Researcher: The target is a PspA/IM30 family protein from a Gemmatimonadota bacterium.

Target sequence: MFKNLRASWLEAVENFKYELEQDSTLDSSQAQTEKMQSKIREAENLINRLRMEIEHCSTQTEKEIEEISKCKRRKQLALDIDDKETATIAQEYLLRHTRNSEIFQQKILALQNELTMREEQLLFMLGMFKEAKLGETET

Starting binder sequence: SLSGLEIDEKILKKLKKEYEKEEKILEKIVKEFEEAGLENSPDGQKAQRKLQRVRFELRVIDILLSD

This is the structural model for those sequences.
């Protein structure tokens, strides 16, 4: 069960801005840009983990779809020879794999929404980092 | 990817051209799935995710190359 990803994205962006504002009252601009770089690496690591989880869920969805196909064939073969008990068992497994496939697909959608949010946050961080680095080298 | 935030500009421009080529290929693939009515199939969705990743990487490179 996933929370509102838009609200979570807005919180993450505001937290990054707050942390940078606190640091800008401290030491040198080089210390600030080094902290930005550290936060950017953390954001990249999170994005990579999200992509890995999406691919895992995608693989699991494909496996469940393959099992659904097998269960449909088993059910039909059982019905063809009037084996109602085997057909009922095949139908029960068909339903379980169908539910599993739907769960993984819903998880992919939620992860894609979080990934989009984290990608936009990273782009914002990179923009700020680039501006801060230019300020270090000009005057 | 963000490996080497201080990558040389020449390397970044070369990488951008490679991603632009990949983007065009993926746009064609995604369009083919749409025309077949298969954009929501597993393979159609995978192609869309690859295209979105390539577009994200291009946005990263543009920021790194910006003046």

Modeller: All structures and binding effects here come from computation, not measurement.

Researcher: What happens with R49->E and I63->F in the binder?

Modeller: Predicted affinity decreases sharply, and the mutant has no reliable pose. Binder R49 lies against target I54 and Q112, forms a salt bridge with E55 and hydrogen bonds to S58, so a glutamate there might be repelled by E55. Binder I63 rests on target L123 and L126, where a ring may fit poorly. Either mutation could be responsible.

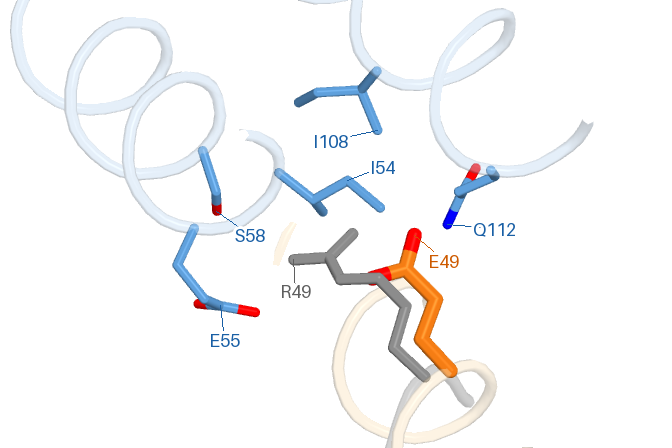
R49->E overlaid on the earlier pose near target I54, E55, S58 and Q112, with the old side chain gray, the new one orange and target residues blue. Here and below, any dashes link polar atoms that lie close in one sampled model; the text counts only contacts that most of the models share.

Researcher: What about L5->M with F56->Y?

Modeller: That is predicted to be very harmful, leaving no dependable placement. Binder L5 touches target Q37 and F129, while binder F56 sits against target E119, L122 and L123. Methionine is more flexible and tyrosine adds a hydroxyl beside leucines, but the old contacts don't explain so large a loss.

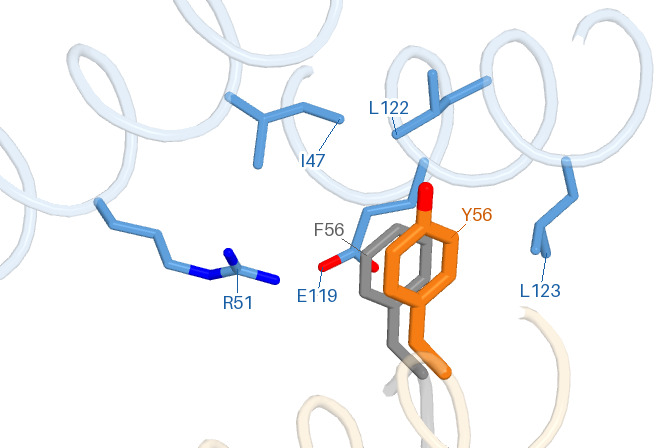
F56->Y overlaid on the earlier pose near target E119, L122 and L123.

Researcher: And L2->V with F56->V?

Modeller: These are expected to reduce affinity greatly, and the complex becomes uncertain. Binder L2 contacts target E44, L122 and L126, with a backbone hydrogen bond to E44. Both valines are smaller than what they replace, so they may leave the target's leucines poorly covered.

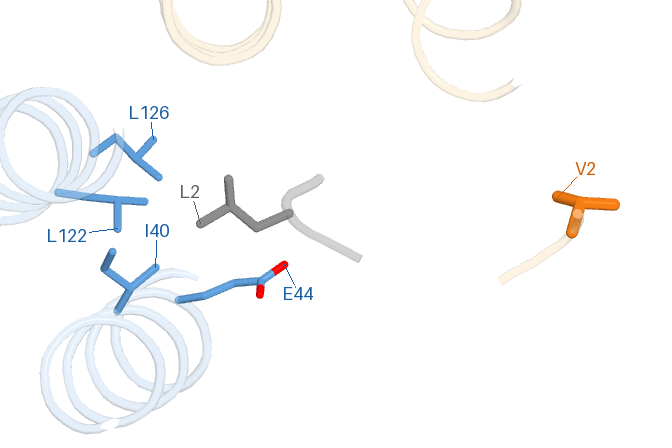
L2->V overlaid on the earlier pose near target E44, L122 and L126.

Researcher: How does F56->H with R59->Q fare?

Modeller: Predicted affinity falls steeply, with no trustworthy pose. Binder R59 pairs with target E120 and leans on L123. Glutamine cannot form that salt bridge, and histidine is more polar than phenylalanine, so both may weaken the same patch.

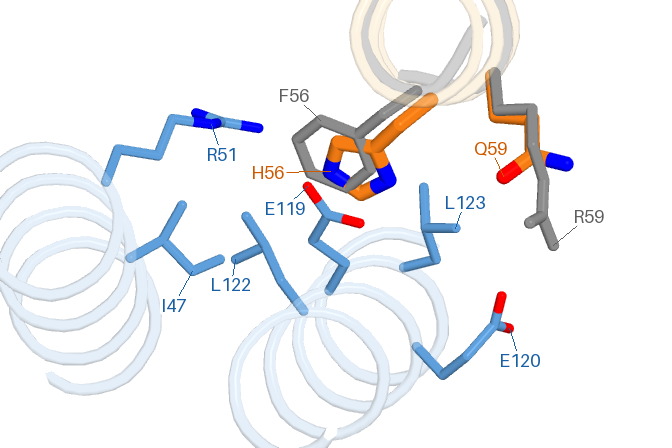
F56->H and R59->Q overlaid on the earlier pose near target E119, E120, L122 and L123.

Researcher: What do P42->D and I63->T do?

Modeller: They are predicted to be very harmful, and the binder's position becomes unclear. Binder P42 only grazes target I65, but aspartate would add negative charge near target E62. Threonine offers less nonpolar surface to target L123 and L126.

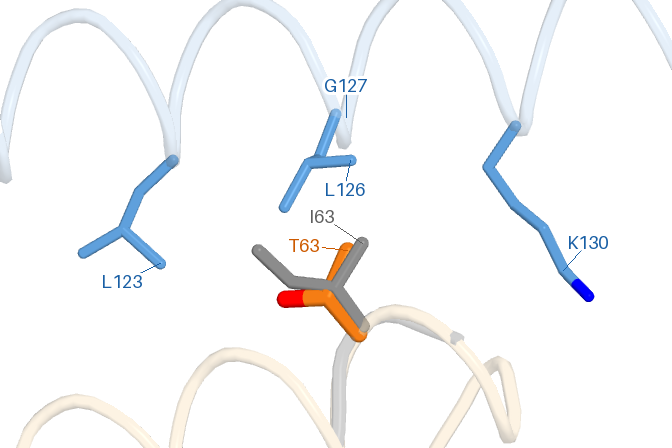
I63->T overlaid on the earlier pose near target L123 and L126.

Researcher: What about G4->F with L5->V?

Modeller: This pair is expected to enhance affinity. Binder G4 has no consistent contact, whereas F4 makes a backbone hydrogen bond to target E44. Binder V5 keeps target Q37 and F129 and adds I40. Binder L2 lets go of E44, but S3 now hydrogen bonds to it, E6 forms a salt bridge with target R41, and P42 meets target E62. Replacing a flexible glycine may help settle the loop, though the two effects aren't separated. This becomes the best design so far.

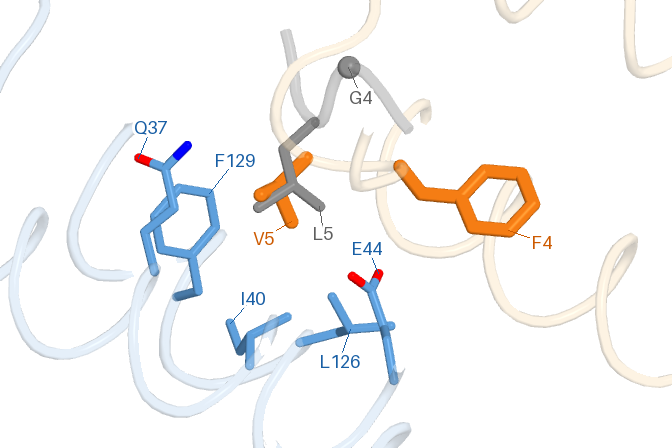
L5->V and G4->F near target Q37, I40, E44 and F129.

Researcher: On that design, what about S3->N and R53->E?

Modeller: Predicted affinity decreases a great deal. Binder N3 loses serine's hydrogen bond to target E44, the pose moves, and the loop also gives up its backbone bond to E44 and its contacts with target I40 and R41. Binder E53 lies against target R51 as arginine did. That seemingly better charge match doesn't rescue the mutant, so the loop is the likelier problem.

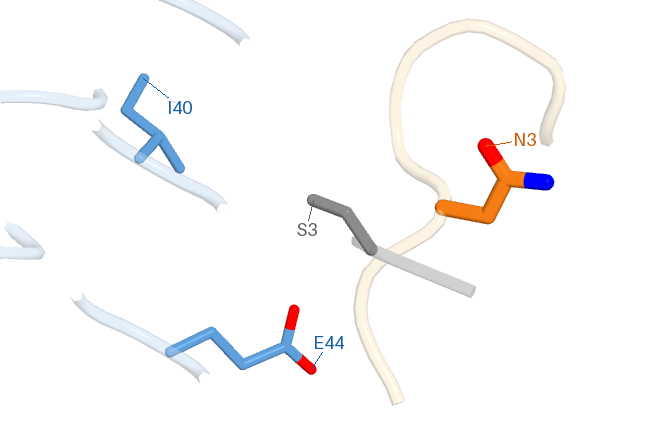
S3->N near target I40 and E44.

Researcher: And F56->I with I63->M?

Modeller: They are expected to reduce affinity severely, with no credible pose. Both positions stay hydrophobic, so the target's stretch of L122, L123 and L126 may need particular shapes as well as nonpolar surface.

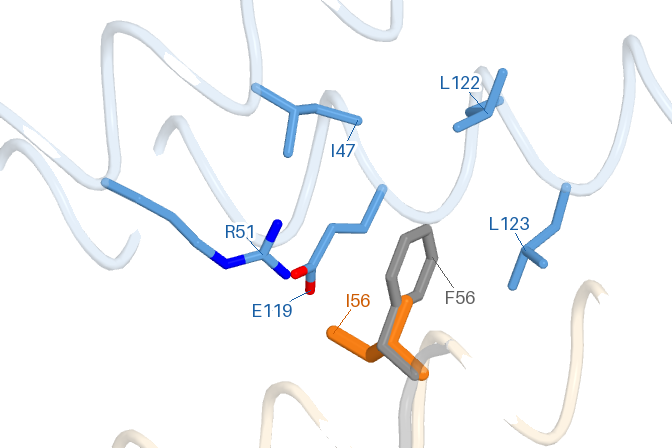
F56->I overlaid on the earlier pose near target E119, L122 and L123.

Researcher: What happens with S3->R and F4->H?

Modeller: The mutant is predicted to be harmful to binding. Neither new residue holds a stable contact, so both hydrogen bonds to target E44 disappear. Binder V5 leaves target Q37 and I40, and binder E6 leaves target R41. Arginine could pair with E44 in principle, but this site seems to favor a short serine.

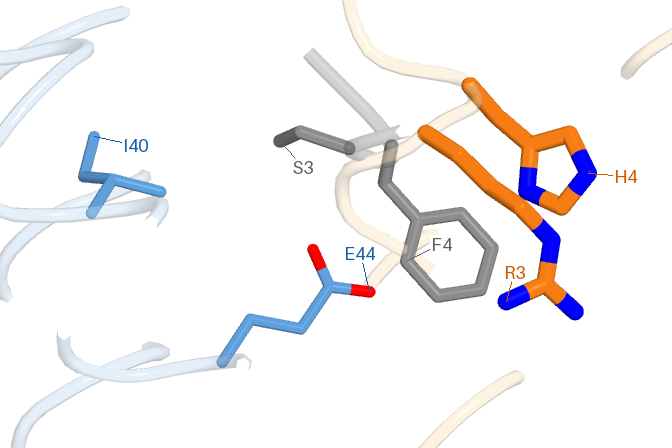
S3->R and F4->H near target I40 and E44.

Researcher: How about R49->K with F56->W?

Modeller: Predicted affinity drops sharply. The binder shifts, and neither new side chain stays in touch with the target. Position 49 loses target I54, E55 and S58, and position 56 loses E119, L122 and L123. Lysine has less reach and fewer hydrogen bond donors than arginine, and tryptophan may be too bulky.

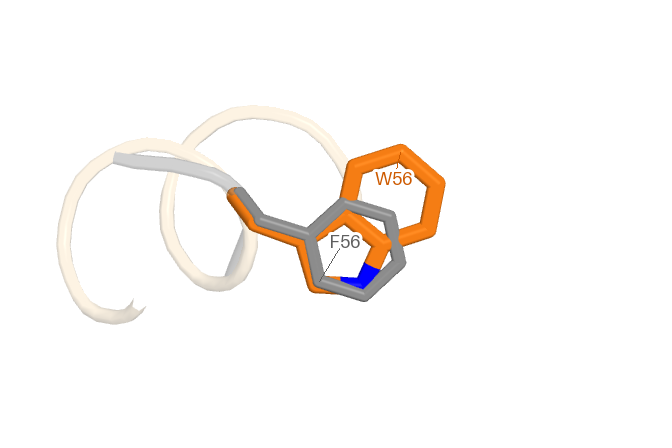
F56->W with the old binder overlaid on the new pose, and no target residue near enough to draw.

Researcher: What about P42->G with I63->T?

Modeller: This is predicted to be harmless, with no clear gain. Binder G42 only brushes target E62, and T63 keeps target L126 but loses L123, while binder F56 picks up target I47. Threonine is tolerated here, so its earlier loss may reflect P42->D or the original loop. The best design so far stays the same.

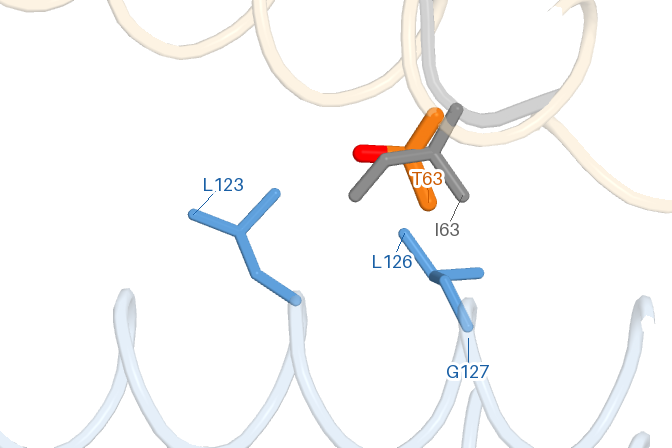
I63->T near target L123 and L126.

Researcher: And F4->Y with P42->V?

Modeller: Predicted affinity increases. Binder Y4 keeps the backbone bond to target E44 and now also nestles against E44 and L122. Binder V42 contacts target E62 as proline did, and may suit the helix better. The gain comes despite binder V5 losing target I40, R49 losing its salt bridge to target E55, and F56 losing target L122. Both mutations carry forward in the best design so far.

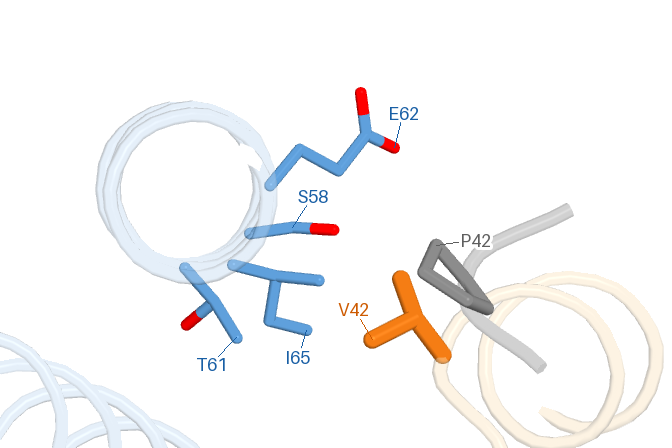
P42->V near target S58, T61, E62 and I65.

Researcher: From there, what do F56->T and S66->A do?

Modeller: They are expected to reduce affinity greatly, and no convincing pose emerges. Threonine is probably too small and polar to replace the ring against target E119 and L123. Binder S66 bonds to target K130 through the backbone, which alanine could also do, so suspicion falls more on position 56.

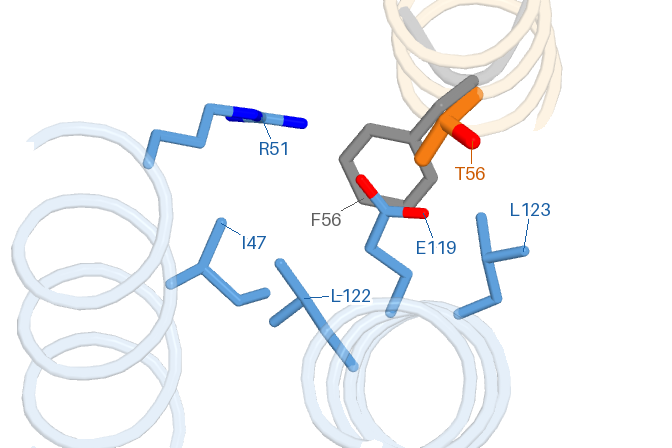
F56->T overlaid on the earlier pose near target E119, L122 and L123.

Researcher: What about R59->D with I63->T?

Modeller: That is predicted to be very harmful, leaving the pose unresolved. Aspartate would replace the salt bridge to target E120 with repulsion and offer little to L123. Since T63 was tolerated in another mutant, D59 is the likelier cause.

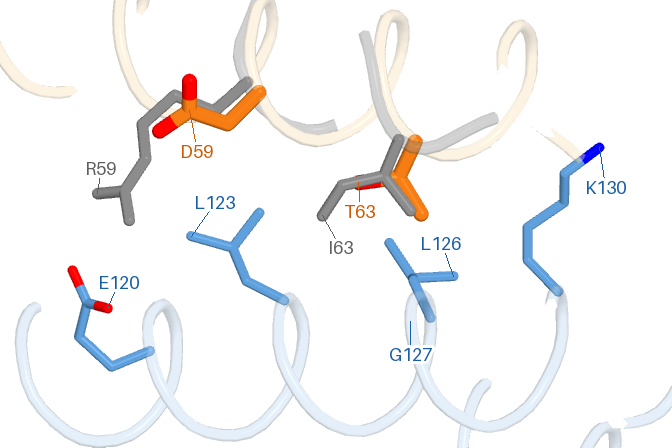
I63->T and R59->D overlaid on the earlier pose near target E120, L123 and L126.

Researcher: How does R49->D with I63->L turn out?

Modeller: Predicted affinity decreases substantially. Binder L63 keeps target L123 and L126, adding G127 and a backbone bond to K130. Binder D49 hydrogen bonds to target Q112 but loses I54 and S58. A short acidic side chain near target E55 plausibly costs more than the leucine adds.

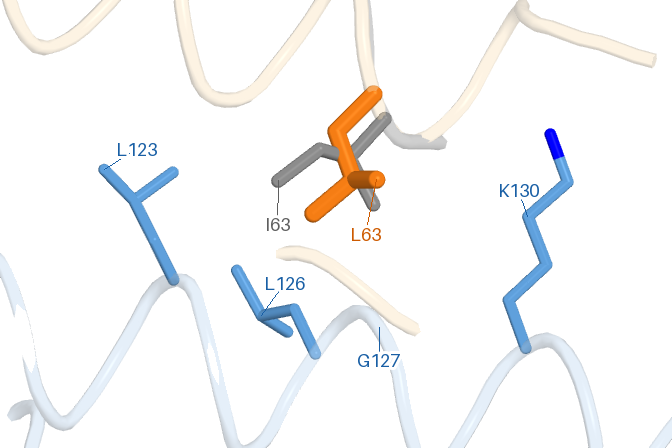
I63->L near target L123, L126, G127 and K130.

Researcher: And Y4->F with E6->Q?

Modeller: These are expected to reduce affinity. Binder F4 loses hold of target E44 and L122, and binder S3 also releases E44. Neutral Q6 gives up the salt bridge to target R41 and just skims Q37. The binder regains its R49 and F56 contacts with target E55 and L122, apparently without making up for the loop.

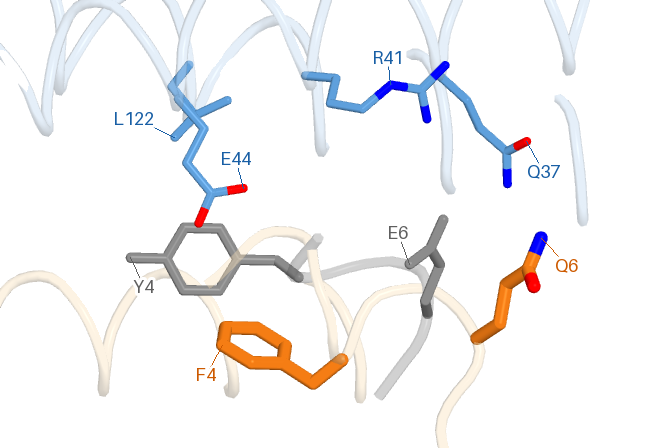
Y4->F and E6->Q near target Q37, R41, E44 and L122.

Researcher: What happens with V5->A and R59->K?

Modeller: Predicted affinity goes down, and the pose shifts. The smaller binder A5 keeps target F129 but loses Q37. Binder K59 still touches target L123 but no longer pairs with E120, suggesting that positive charge alone isn't enough.

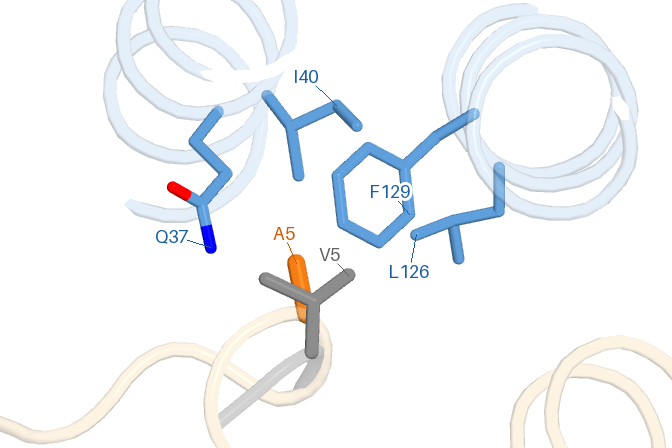
V5->A near target Q37, I40, L126 and F129.

Researcher: What about V42->A with R59->E?

Modeller: The pair is predicted to be very harmful, with no reliable complex. Alanine offers less surface to target E62, though even glycine was tolerated there. Putting a negative charge opposite target E120 seems the stronger explanation.

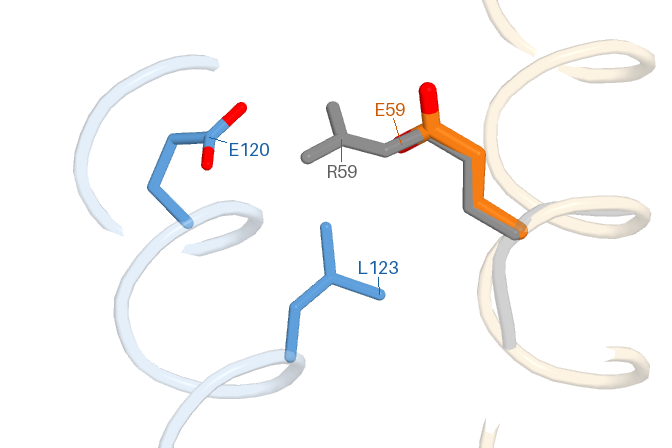
R59->E overlaid on the earlier pose near target E120 and L123.

Researcher: And S3->N with Y4->F?

Modeller: This is expected to reduce affinity. Binder N3 loses the hydrogen bond to target E44, and F4 hardly reaches that residue. The contacts of binder R49 with target E55 and binder F56 with target L122 return, but the looser loop seems to matter more.

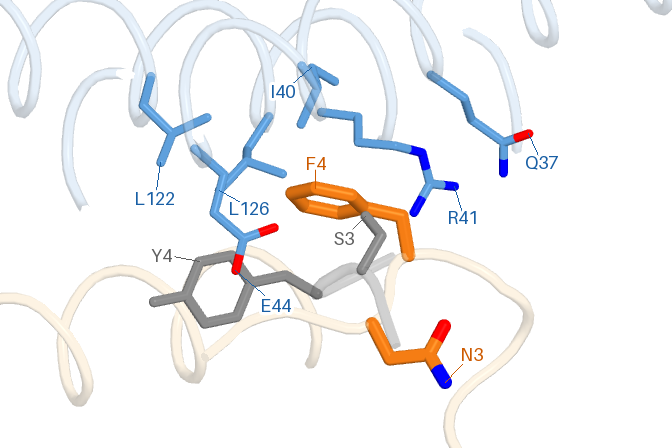
Y4->F and S3->N near target R41, E44 and L122, with the old binder overlaid on the new pose.

Researcher: Which design is best overall?

Modeller: The one carrying G4->Y, L5->V and P42->V. Its predicted affinity is far higher than the starting binder's, and its interface is modelled with confidence.

Final binder sequence: SLSYVEIDEKILKKLKKEYEKEEKILEKIVKEFEEAGLENSVDGQKAQRKLQRVRFELRVIDILLSD

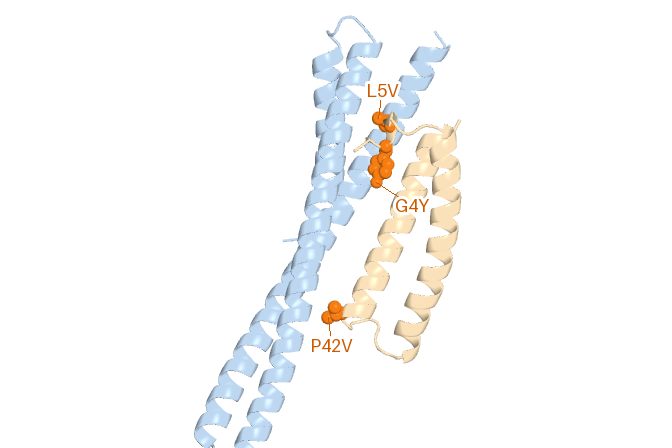
The final complex, with the target pale blue, the binder pale orange and side chains that differ from the start as orange spheres.

Researcher: What does this target want from a binder?

Modeller: The predictions favor a binder loop anchored on target E44, with serine at 3 for a hydrogen bond, tyrosine at 4 reaching target L122, valine at 5 against target Q37 and F129, and glutamate at 6 opposite target R41.

On the binder's second helix, they favor F56, V60 and I63 covering target L123 and L126, R49 lying across target I54, S58 and Q112, and R59 paired with target E120. Binder K46 and V42 meet target E62, while binder L64 and S66 make backbone bonds to target K130.

The predictions argue against acidic residues at binder positions 49 and 59, lysine in place of those arginines, larger side chains at 3, and replacing F56. Positions 42 and 63 seem more forgiving. Every mutant changes two residues, so these individual preferences remain inferences.